A minibinder on an SH2-like domain from Hirondellea gigas

The target is serine-rich adhesin for platelets-like isoform X1 from the amphipod Hirondellea gigas, or perhaps one domain of it. Its sequence resembles an SH2 domain, a fold known for gripping phosphotyrosine through a conserved arginine. The binder is a 69-residue minibinder.

Target sequence: MQPFTAPLNNLESSVTATGPKCLSVQQRMQLAQELWYHGPITRKQAEDLLKQDGDFLVRESQGTMGQFVLTGVQNNIKKHLLLVDPNGVVRTKCLTFTSVSHLINYHRDNELPIVSAESALVLRNPVIRRSTPPQPR
Starting binder sequence: QKLILKKLGSYGNYEIFEAEFKGKKYNLEILYTPDEVLVYSKKLEDLKEVFEKKDYEERLIKLFEKLNQ

Modelled complex:
């Protein structure tokens, strides 16, 4: 019995529980306003949106609430980095941040790559989530 | 060279593993999703990678080979 796709319930407890280091509702709302945040698109959908070195977006990993993934391009290779550790802390190797937006903006403003064991992503070109206002009235 | 993953327990949605490669042992925290495998290790120079499910073991082997050169 290998496929157990019911882990969605586990994600809800890790995000909405009491832990002070989980992303708050405010942090999630701030993130949802960022045009480079694409929500829970798939890995393949994210990779299809990236064209060249320095392109990036942030997505929420499907099947695991509260895990935000920086998707970018380094040396023409698509890379996928976790922005939130298993304790719910938004961090890089050396620094912690108040939100995913803060982490992204800090690295963009200071022209610093986001570094992990196998990746160094420079955040030059945010891939903007496309939206069309509803035709109203 | 063979990568051996021994589950030690769970923490939140992550499973805690001891990985053994060439006689060295590493602690990894791994979360499996339908399409991806999220791998974290603070000790491995802040490993925070999201791998495709089909090749994550090969990717870990390559990383460990680099660390053991």
């Amino acid at each position: 019995m290998q496929p157990f796709t019911a882990p969605l319930n586990n994600l809800e407890s890790s995000v909405t529980a009491t832990g002070p280091k989980c992303l708050s509702v405010q942090q999630r709302m701030q993130l949802a306003q960022e045009l480079w945040y694409h929500g829970p698109i798939t890995r393949k959908q994210a990779e299809d949106l990236l064209k060249q070195d320095g392109d990036f977006l942030v997505r929420e990993s499907q099947g695991t609430m509260g895990q935000f993934v920086l998707t970018g391009v380094q040396n023409n290779i698509k890379k996928h980095l976790l922005l939130v550790d298993p304790n719910g802390v938004v961090r890089t190797k050396c620094l912690t941040f108040t939100s995913v937006s803060h982490l992204i903006n800090y690295h963009r403003d200071n022209e610093l790559p986001i570094v992990s064991a196998e990746s160094a992503l420079v955040l030059r070109n945010p891939v903007i989530r496309r939206s069309t206002p509803p035709q109203p009235r | 060279q063979k990568l051996i993953l021994k589950k030690l327990g769970s923490y939140g949605n992550y499973e805690i593993f001891e990985a053994e490669f060439k006689g060295k042992k590493y602690n990894l925290e791994i979360l499996y999703t339908p399409d991806e495998v999220l791998v974290y290790s603070k000790k491995l120079e802040d490993l925070k990678e999201v791998f495709e499910k089909k090749d994550y073991e090969e990717r870990l082997i390559k990383l460990f080979e680099k660390l053991n050169q």

The starting design lays its strands across the target. On strand 4, the binder's E36 forms salt bridges with target R43 and R59, while L38 packs on Q67 and L82 and Y40 packs on D85 and P86. On strand 5, V50 sits against V69, H80 and L82, and pairs backbone to backbone with H80; K48 pairs the same way with L82. E49 hydrogen-bonds to S116 and S119. At the edge, Y11 and Y14 reach N87, Q67 and P86, and R59 of the binder's helix forms a salt bridge with target E118.

Every pose and every change in binding described here is computed by a model, not measured. Each mutant is built on the best design so far, which I call the baseline.

The first mutant is E45K/V50L. E45, in the loop before strand 5, pairs with the backbone of target A117 and packs on it; V50 fills the spot against V69, H80 and L82. For this mutant, we'd expect binding to be far weaker than the baseline's, so the starting design stays. The model can't place the mutant confidently, so there are no new contacts to read. Leucine's extra bulk at 50 may fit poorly, but the pair doesn't separate that from the charge reversal at 45.

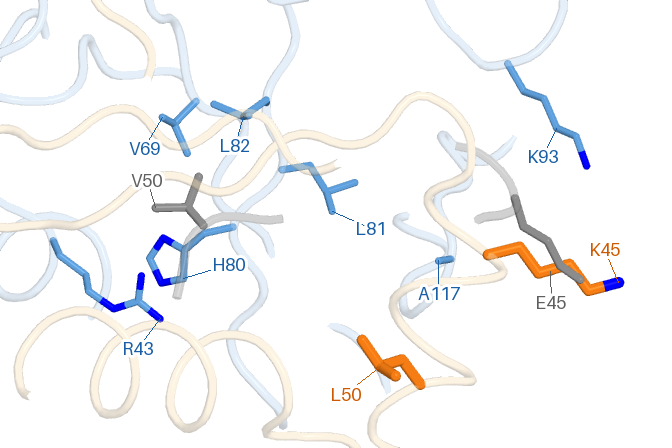
Close-up of E45K/V50L laid onto the earlier design's pose, with old side chains gray, new ones orange and target residues blue, including V69, H80, L82 and A117. In every panel, a dashed line is a polar contact in that particular model; only those that persist from model to model count as bonds in the text.

Y11M/E49R changes two strands at once. Y11, on strand 1, hydrogen-bonds to N87 and packs on it; E49, on strand 5, hydrogen-bonds to S116 and S119 but lies near the like charge of E118. Seemingly, the mutant's affinity for the target is far lower than the baseline's, and the baseline is kept. The binder shifts in the model: M11 now packs on T16, R49 makes only marginal contact with L82, A117 and E118, and Y14 leaves Q67 and P86 for G19 and P20. Losing glutamate's bonds to the serines probably hurts, though either mutation could be behind the shift.

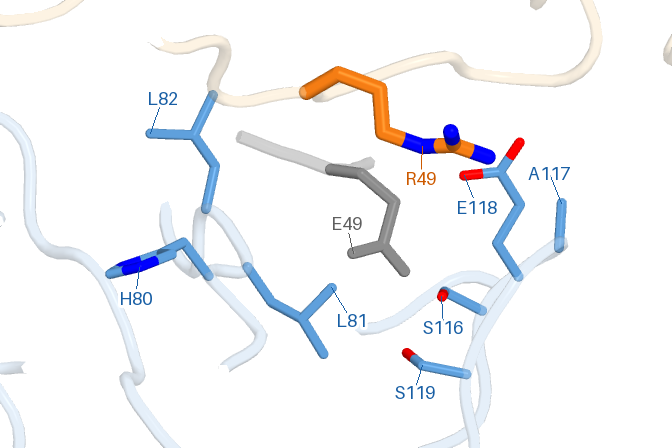
Close-up of E49R from the Y11M/E49R mutant, with target residues L82, S116, A117, E118 and S119 among those drawn.

E65K reverses a charge on the binder's helix, at a position with no steady contact to the target. The predicted affinity conferred by E65K roughly equals that of the baseline, which stays as it is. K65 touches nothing on the target either, which fits a position outside the interface. Elsewhere L31 gains packing on Q67 and E49 loses its bond to S119.

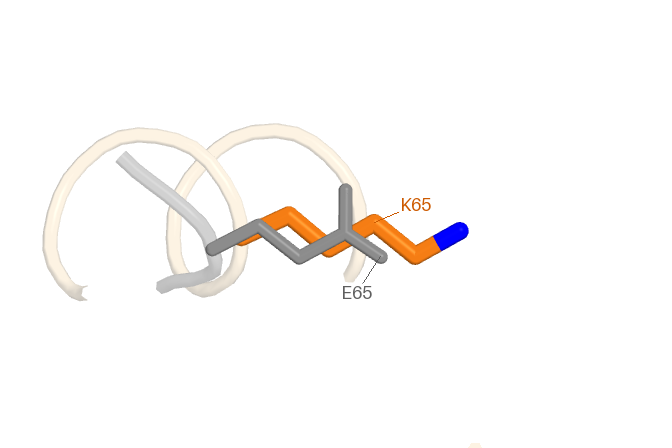
Close-up of E65K, where no target residue is close enough to be drawn.

L38Q/K48E alters two neighboring strands. L38 packs on Q67 and L82; K48 pairs with L82 through the backbone, packs on it, and hydrogen-bonds to the backbone of R91 with its side chain. Per the model, binding moves sharply downward relative to the baseline, and the mutant is dropped. Q38 hydrogen-bonds to S61 and still packs on L82, but E48 keeps only the backbone pairing, and E45 loses A117. A polar side chain at 38 likely gives up greasy contact, while a negative one at 48 loses its hold on R91's backbone; the two effects can't be told apart.

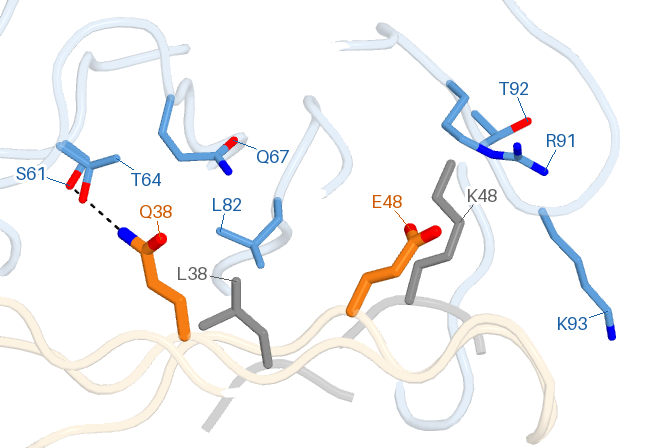
Close-up of L38Q/K48E, with target residues S61, Q67, L82 and R91 among those drawn.

E29W/V50W puts two tryptophans into the binder. E29, on strand 3, packs on P86, and V50 sits in its place against V69, H80 and L82. According to the structural model, the mutant greatly decreases binding to the target, so the baseline holds. Again there is no pose to trust. Tryptophan is much larger than valine, so crowding at 50 is a reasonable guess, but only a guess with E29 changed as well.

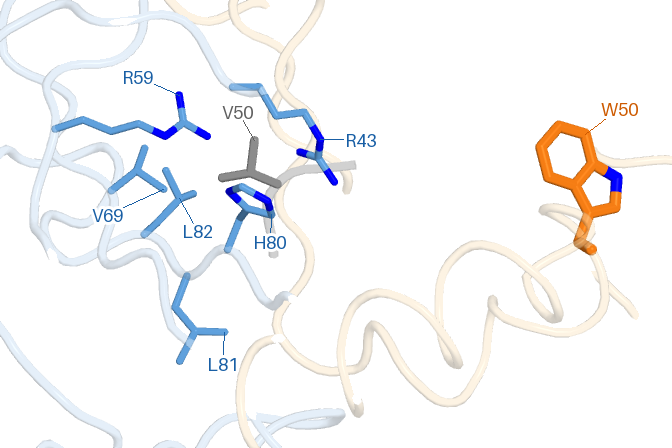
Close-up of V50W from the E29W/V50W mutant, laid onto the earlier design's pose, with target residues V69, H80 and L82 among those drawn.

L38F/K48Q revisits the same two positions, still with L38 on Q67 and L82 and K48 on L82 and the backbone of R91. The mutant is predicted to gain affinity, and it becomes the new baseline. F38 spreads over S61, T64, Q67, V69 and L82. Q48 keeps its backbone pairing and packing on L82, and its side chain hydrogen-bonds to the backbone of both L82 and R91. Some bonds go, including E36 to S61 and Y14 to Q67. The larger aromatic surface at 38 is a likely contributor, though the pair doesn't show how much each mutation brings.

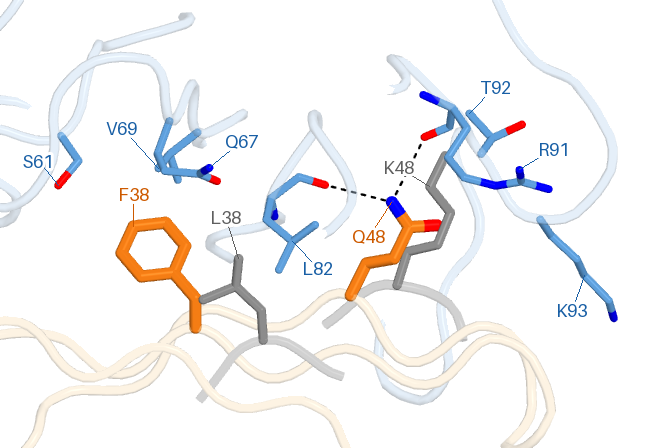
Close-up of L38F/K48Q, with target residues S61, Q67, V69, L82 and R91 among those drawn.

Q48Y/E49R stays on strand 5. Q48 has the L82 and R91 contacts just described; E49 hydrogen-bonds to S116 and the backbone of E118, with E118's like charge close by. For this mutant, we'd expect binding to be weaker than the baseline's, and the baseline is retained. Y48 packs on L81, L82, T92 and S116, so contact alone isn't lacking. R49 does form a salt bridge with E118, but it also sits near the like charge of K79, and the binder's R59 loses its own salt bridge with E118. That exchange of charges may bring no net benefit.

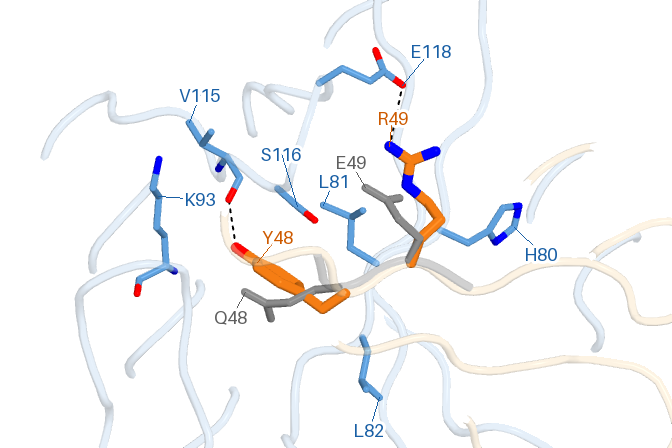
Close-up of Q48Y/E49R, with target residues L82, K93, S116 and E118 among those drawn.

Y40I is a single mutation on strand 4, where Y40 packs on L82, D85 and P86. Seemingly, the mutant's affinity for the target is lower than the baseline's, and Y40 stays. I40 still packs on L82 and P86 but not D85, and F38 loses V69. Isoleucine lacks the flat aromatic ring, which probably suits this surface better.

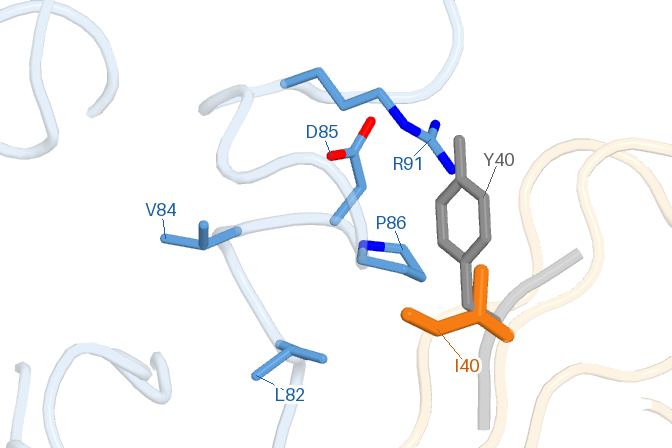
Close-up of Y40I, with target residues L82, D85 and P86 among those drawn.

Y40F keeps the ring at that position and removes only the hydroxyl. The predicted affinity conferred by Y40F about equals that of the baseline, which is unchanged. F40 packs on L82, D85, P86 and also R91. The ring therefore seems to matter more here than the hydroxyl.

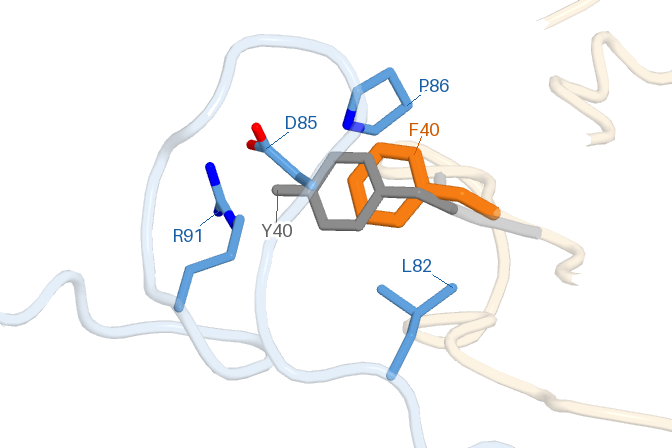
Close-up of Y40F, with target residues L82, D85, P86 and R91 drawn.

Y14D/Q48F pairs a strand 2 mutation with one on strand 5. Y14 packs on P86; Q48 packs on L82 and bonds to the backbone of L82 and R91. Per the model, binding moves downward relative to the baseline, and the mutant is set aside. D14 has only slight contact with P86, as might be expected of a small charged group beside proline. F48 packs on L81, L82 and S116 but can't make glutamine's side-chain hydrogen bonds. Either change could account for the loss.

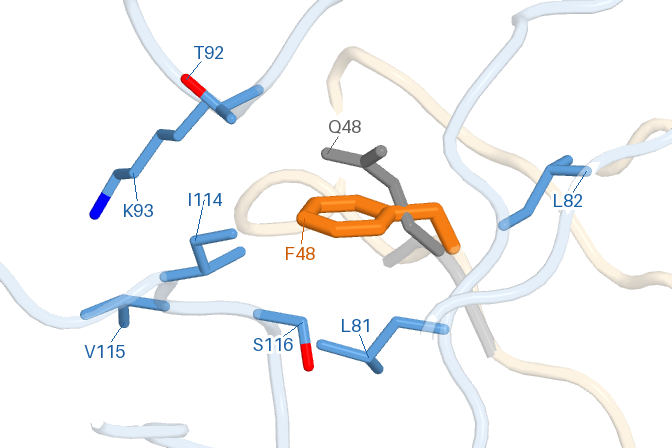
Close-up of Q48F from the Y14D/Q48F mutant, with target residues L81, L82 and S116 among those drawn.

Y14W changes that strand 2 position alone, again starting from a tyrosine packed on P86. According to the structural model, the mutation increases binding to the target, and W14 is carried forward. It still packs on P86, and the larger aromatic surface is the likeliest direct benefit. The backbones of D46 and Q48 also gain hydrogen bonds to S116, and E49 regains S119, though the contacts don't explain how W14 would cause that.

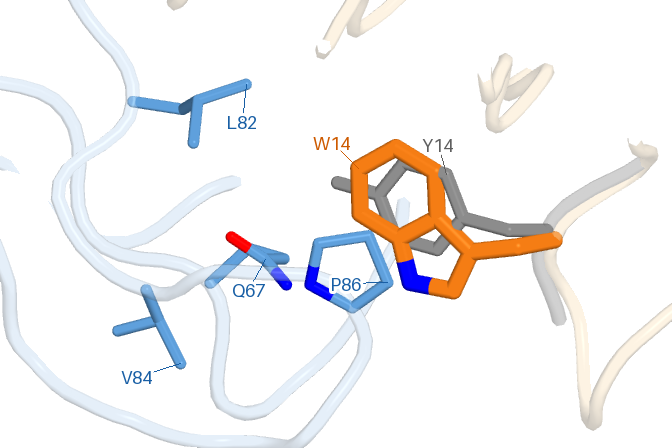
Close-up of Y14W, with target residues Q67, L82, V84 and P86 drawn.

E49H/V50F changes adjacent strand 5 residues. E49 bonds to S116, S119 and the backbone of E118; V50 packs on V69, H80, L81 and L82, and its backbone bonds to R43 and H80. The mutant is predicted to lose affinity by a wide margin, so the baseline stands. The binder shifts: H49 is left with a faint contact to E118, and F50 packs only on H80. Phenylalanine is probably too big for valine's place, but the change at 49 clouds that reading.

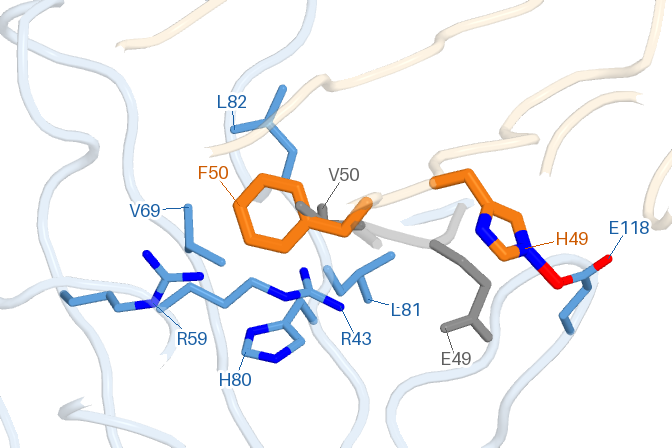
Close-up of E49H/V50F, with target residues V69, H80, L82 and E118 among those drawn.

W14V/L47H weakens two greasy positions together. W14 packs on P86, and L47, at the start of strand 5, packs on A117. For this mutant, we'd expect binding to be far weaker than the baseline's, and both original residues stay. V14 packs on P20 instead of P86, H47 has little left of A117, and E29 also comes off P86. Less nonpolar surface is a plausible cause, with the blame unassigned between the two.

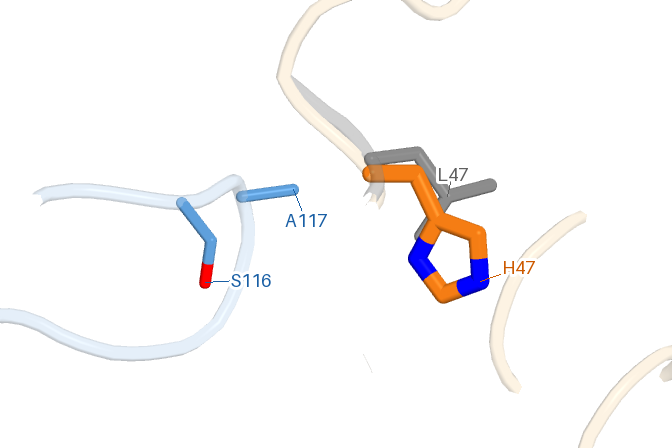
Close-up of L47H from the W14V/L47H mutant, with target residues S116 and A117 drawn.

E45L returns to the loop before strand 5, where E45 now has only slight contact with K93. Seemingly, the mutant's affinity for the target is about the same as the baseline's, and E45 stays. L45 merely grazes A117, so there is little contact to win or lose.

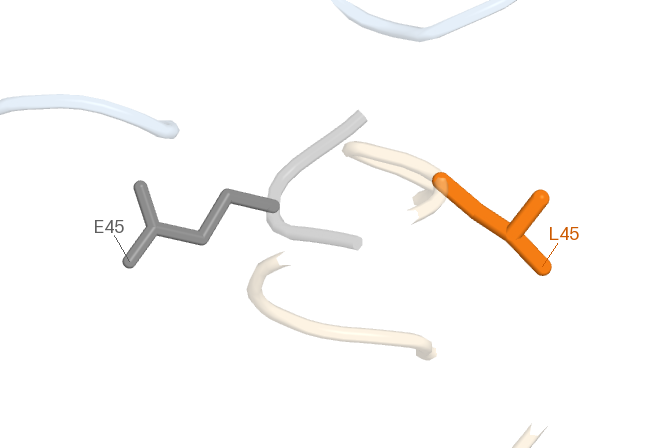
Close-up of E45L with the old binder laid onto the new pose, where no target residue is close enough to be drawn.

E45P/Q48N combines that loop position with strand 5. E45 lightly touches K93, while Q48 packs on L82 and bonds to the backbone of L82, R91 and S116. The predicted affinity conferred by the pair is close to that of the baseline, which is kept. P45 just reaches A117. N48 keeps its pairing and packing on L82 but loses R91 and S116. Asparagine is shorter than glutamine, which may explain the lost reach to R91, yet the predicted cost is negligible.

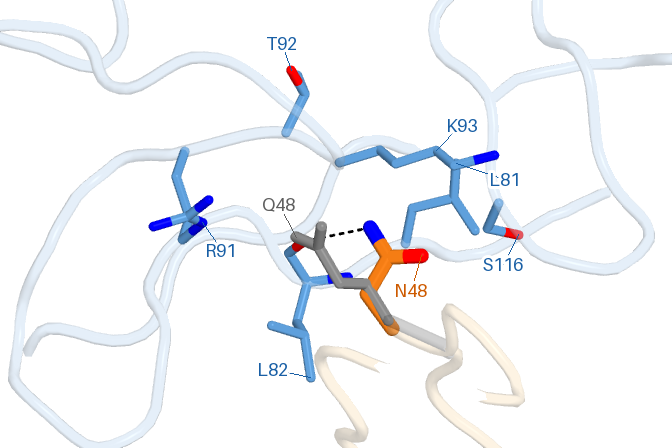
Close-up of Q48N from the E45P/Q48N mutant, with target residues L82, R91 and S116 among those drawn.

E29R reverses the charge on strand 3, where E29 packs on P86. Per the model, binding moves neither clearly up nor down relative to the baseline, which remains. R29 packs on P86 too. Proline is uncharged, so the sign of the charge may matter little here.

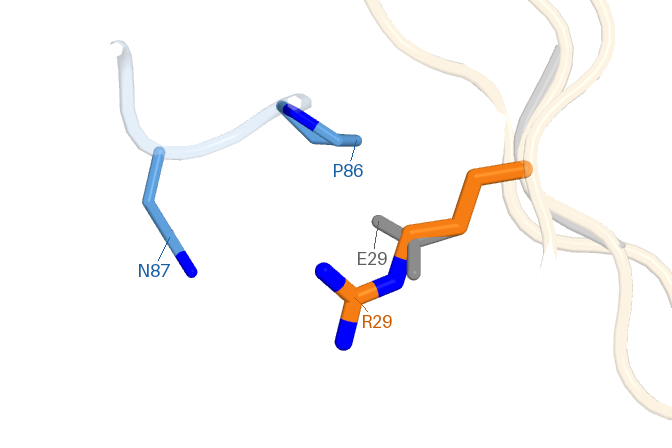
Close-up of E29R, with target residues P86 and N87 drawn.

F17I/D46G pairs a strand 2 residue that has no steady contact with the target and a loop residue that does. D46 packs on K93, and its backbone bonds to S116 and A117. According to the structural model, the mutant increases binding to the target, and both mutations are carried forward. I17 still touches nothing steadily, and G46 keeps only the backbone pairing with A117. Contacts are lost overall, so they don't explain the gain, and the pair leaves its source open.

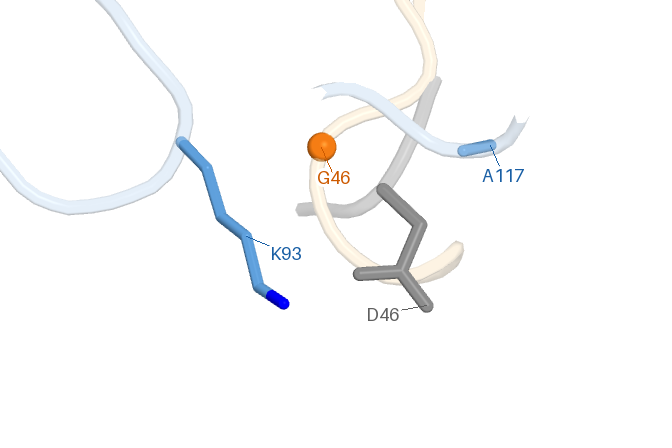
Close-up of D46G from the F17I/D46G mutant, with target residues K93 and A117 drawn.

Y11K/E45A alters strand 1 and the loop. In this baseline Y11 has slight contact with P86 and N87, and E45 forms a salt bridge with K93. The mutant is predicted to keep its affinity at about the same level, and the baseline stays put. K11 hydrogen-bonds to N87, and A45 gives up the salt bridge but packs on A117. Those gains may offset the lost charge pair.

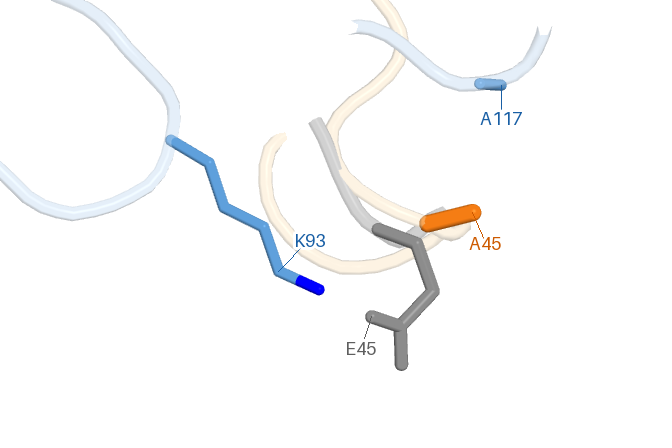
Close-up of E45A from the Y11K/E45A mutant, with target residues K93 and A117 drawn.

E52Q neutralizes a strand 5 residue that packs on R43. For this mutant, we'd expect binding to be on par with the baseline's, which is left unchanged. Q52 packs on R43 just as E52 does, and E49 gains a bond to S119. Glutamine is nearly the same size, so packing rather than charge may be what counts here.

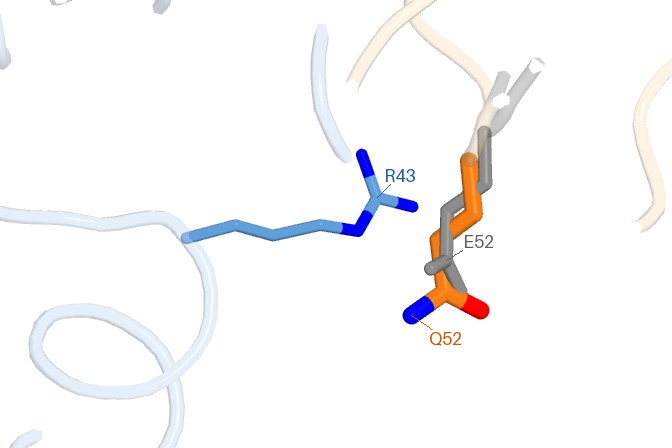
Close-up of E52Q, with target residue R43 drawn.

The overall best is therefore the F17I/D46G mutant, which carries Y14W, F17I, L38F, D46G and K48Q relative to the start. Its predicted binding is far stronger than the starting design's, and the model is confident of its interface.

Final binder sequence: QKLILKKLGSYGNWEIIEAEFKGKKYNLEILYTPDEVFVYSKKLEGLQEVFEKKDYEERLIKLFEKLNQ

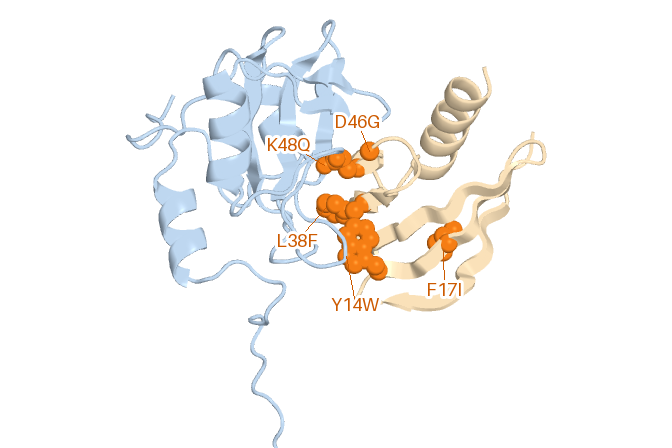
The whole final complex, target pale blue and binder pale orange, with the side chains that differ from the start shown as orange spheres.

What the predictions favor is a greasy, partly aromatic strand surface with a few well-placed polar groups. Position 14 favors a large aromatic against P86: tryptophan improves on tyrosine by itself, while aspartate and valine appear only in weaker pairs. Position 40 wants an aromatic ring over L82, D85 and P86, with or without the hydroxyl. Phenylalanine at 38 looks well suited to the patch from S61 to L82, though it arrived together with K48Q.

On strand 5, V50 is best left alone: leucine, tryptophan and phenylalanine all coincide with large predicted losses, each alongside another mutation. Position 48 favors a neutral polar side chain. Glutamine serves well and asparagine is tolerated, whereas glutamate, tyrosine and phenylalanine occur only in weaker pairs. E49 is worth keeping near S116, since arginine and histidine fare poorly there, again never tested alone. L47 probably should stay nonpolar against A117, on the evidence of one paired mutant.

E36, facing R43 and R59, looks like the natural acidic anchor, but it was never mutated, so its importance is an inference. Positions 29, 52 and 65 tolerate a change of charge, and 45 accepts several side chains, so these are places to adjust other properties. Glycine at 46 is compatible with the best design, but its own contribution is unknown. The main things to avoid are extra bulk at 50, lost aromatic surface at 14 and 40, and a positive charge at 49.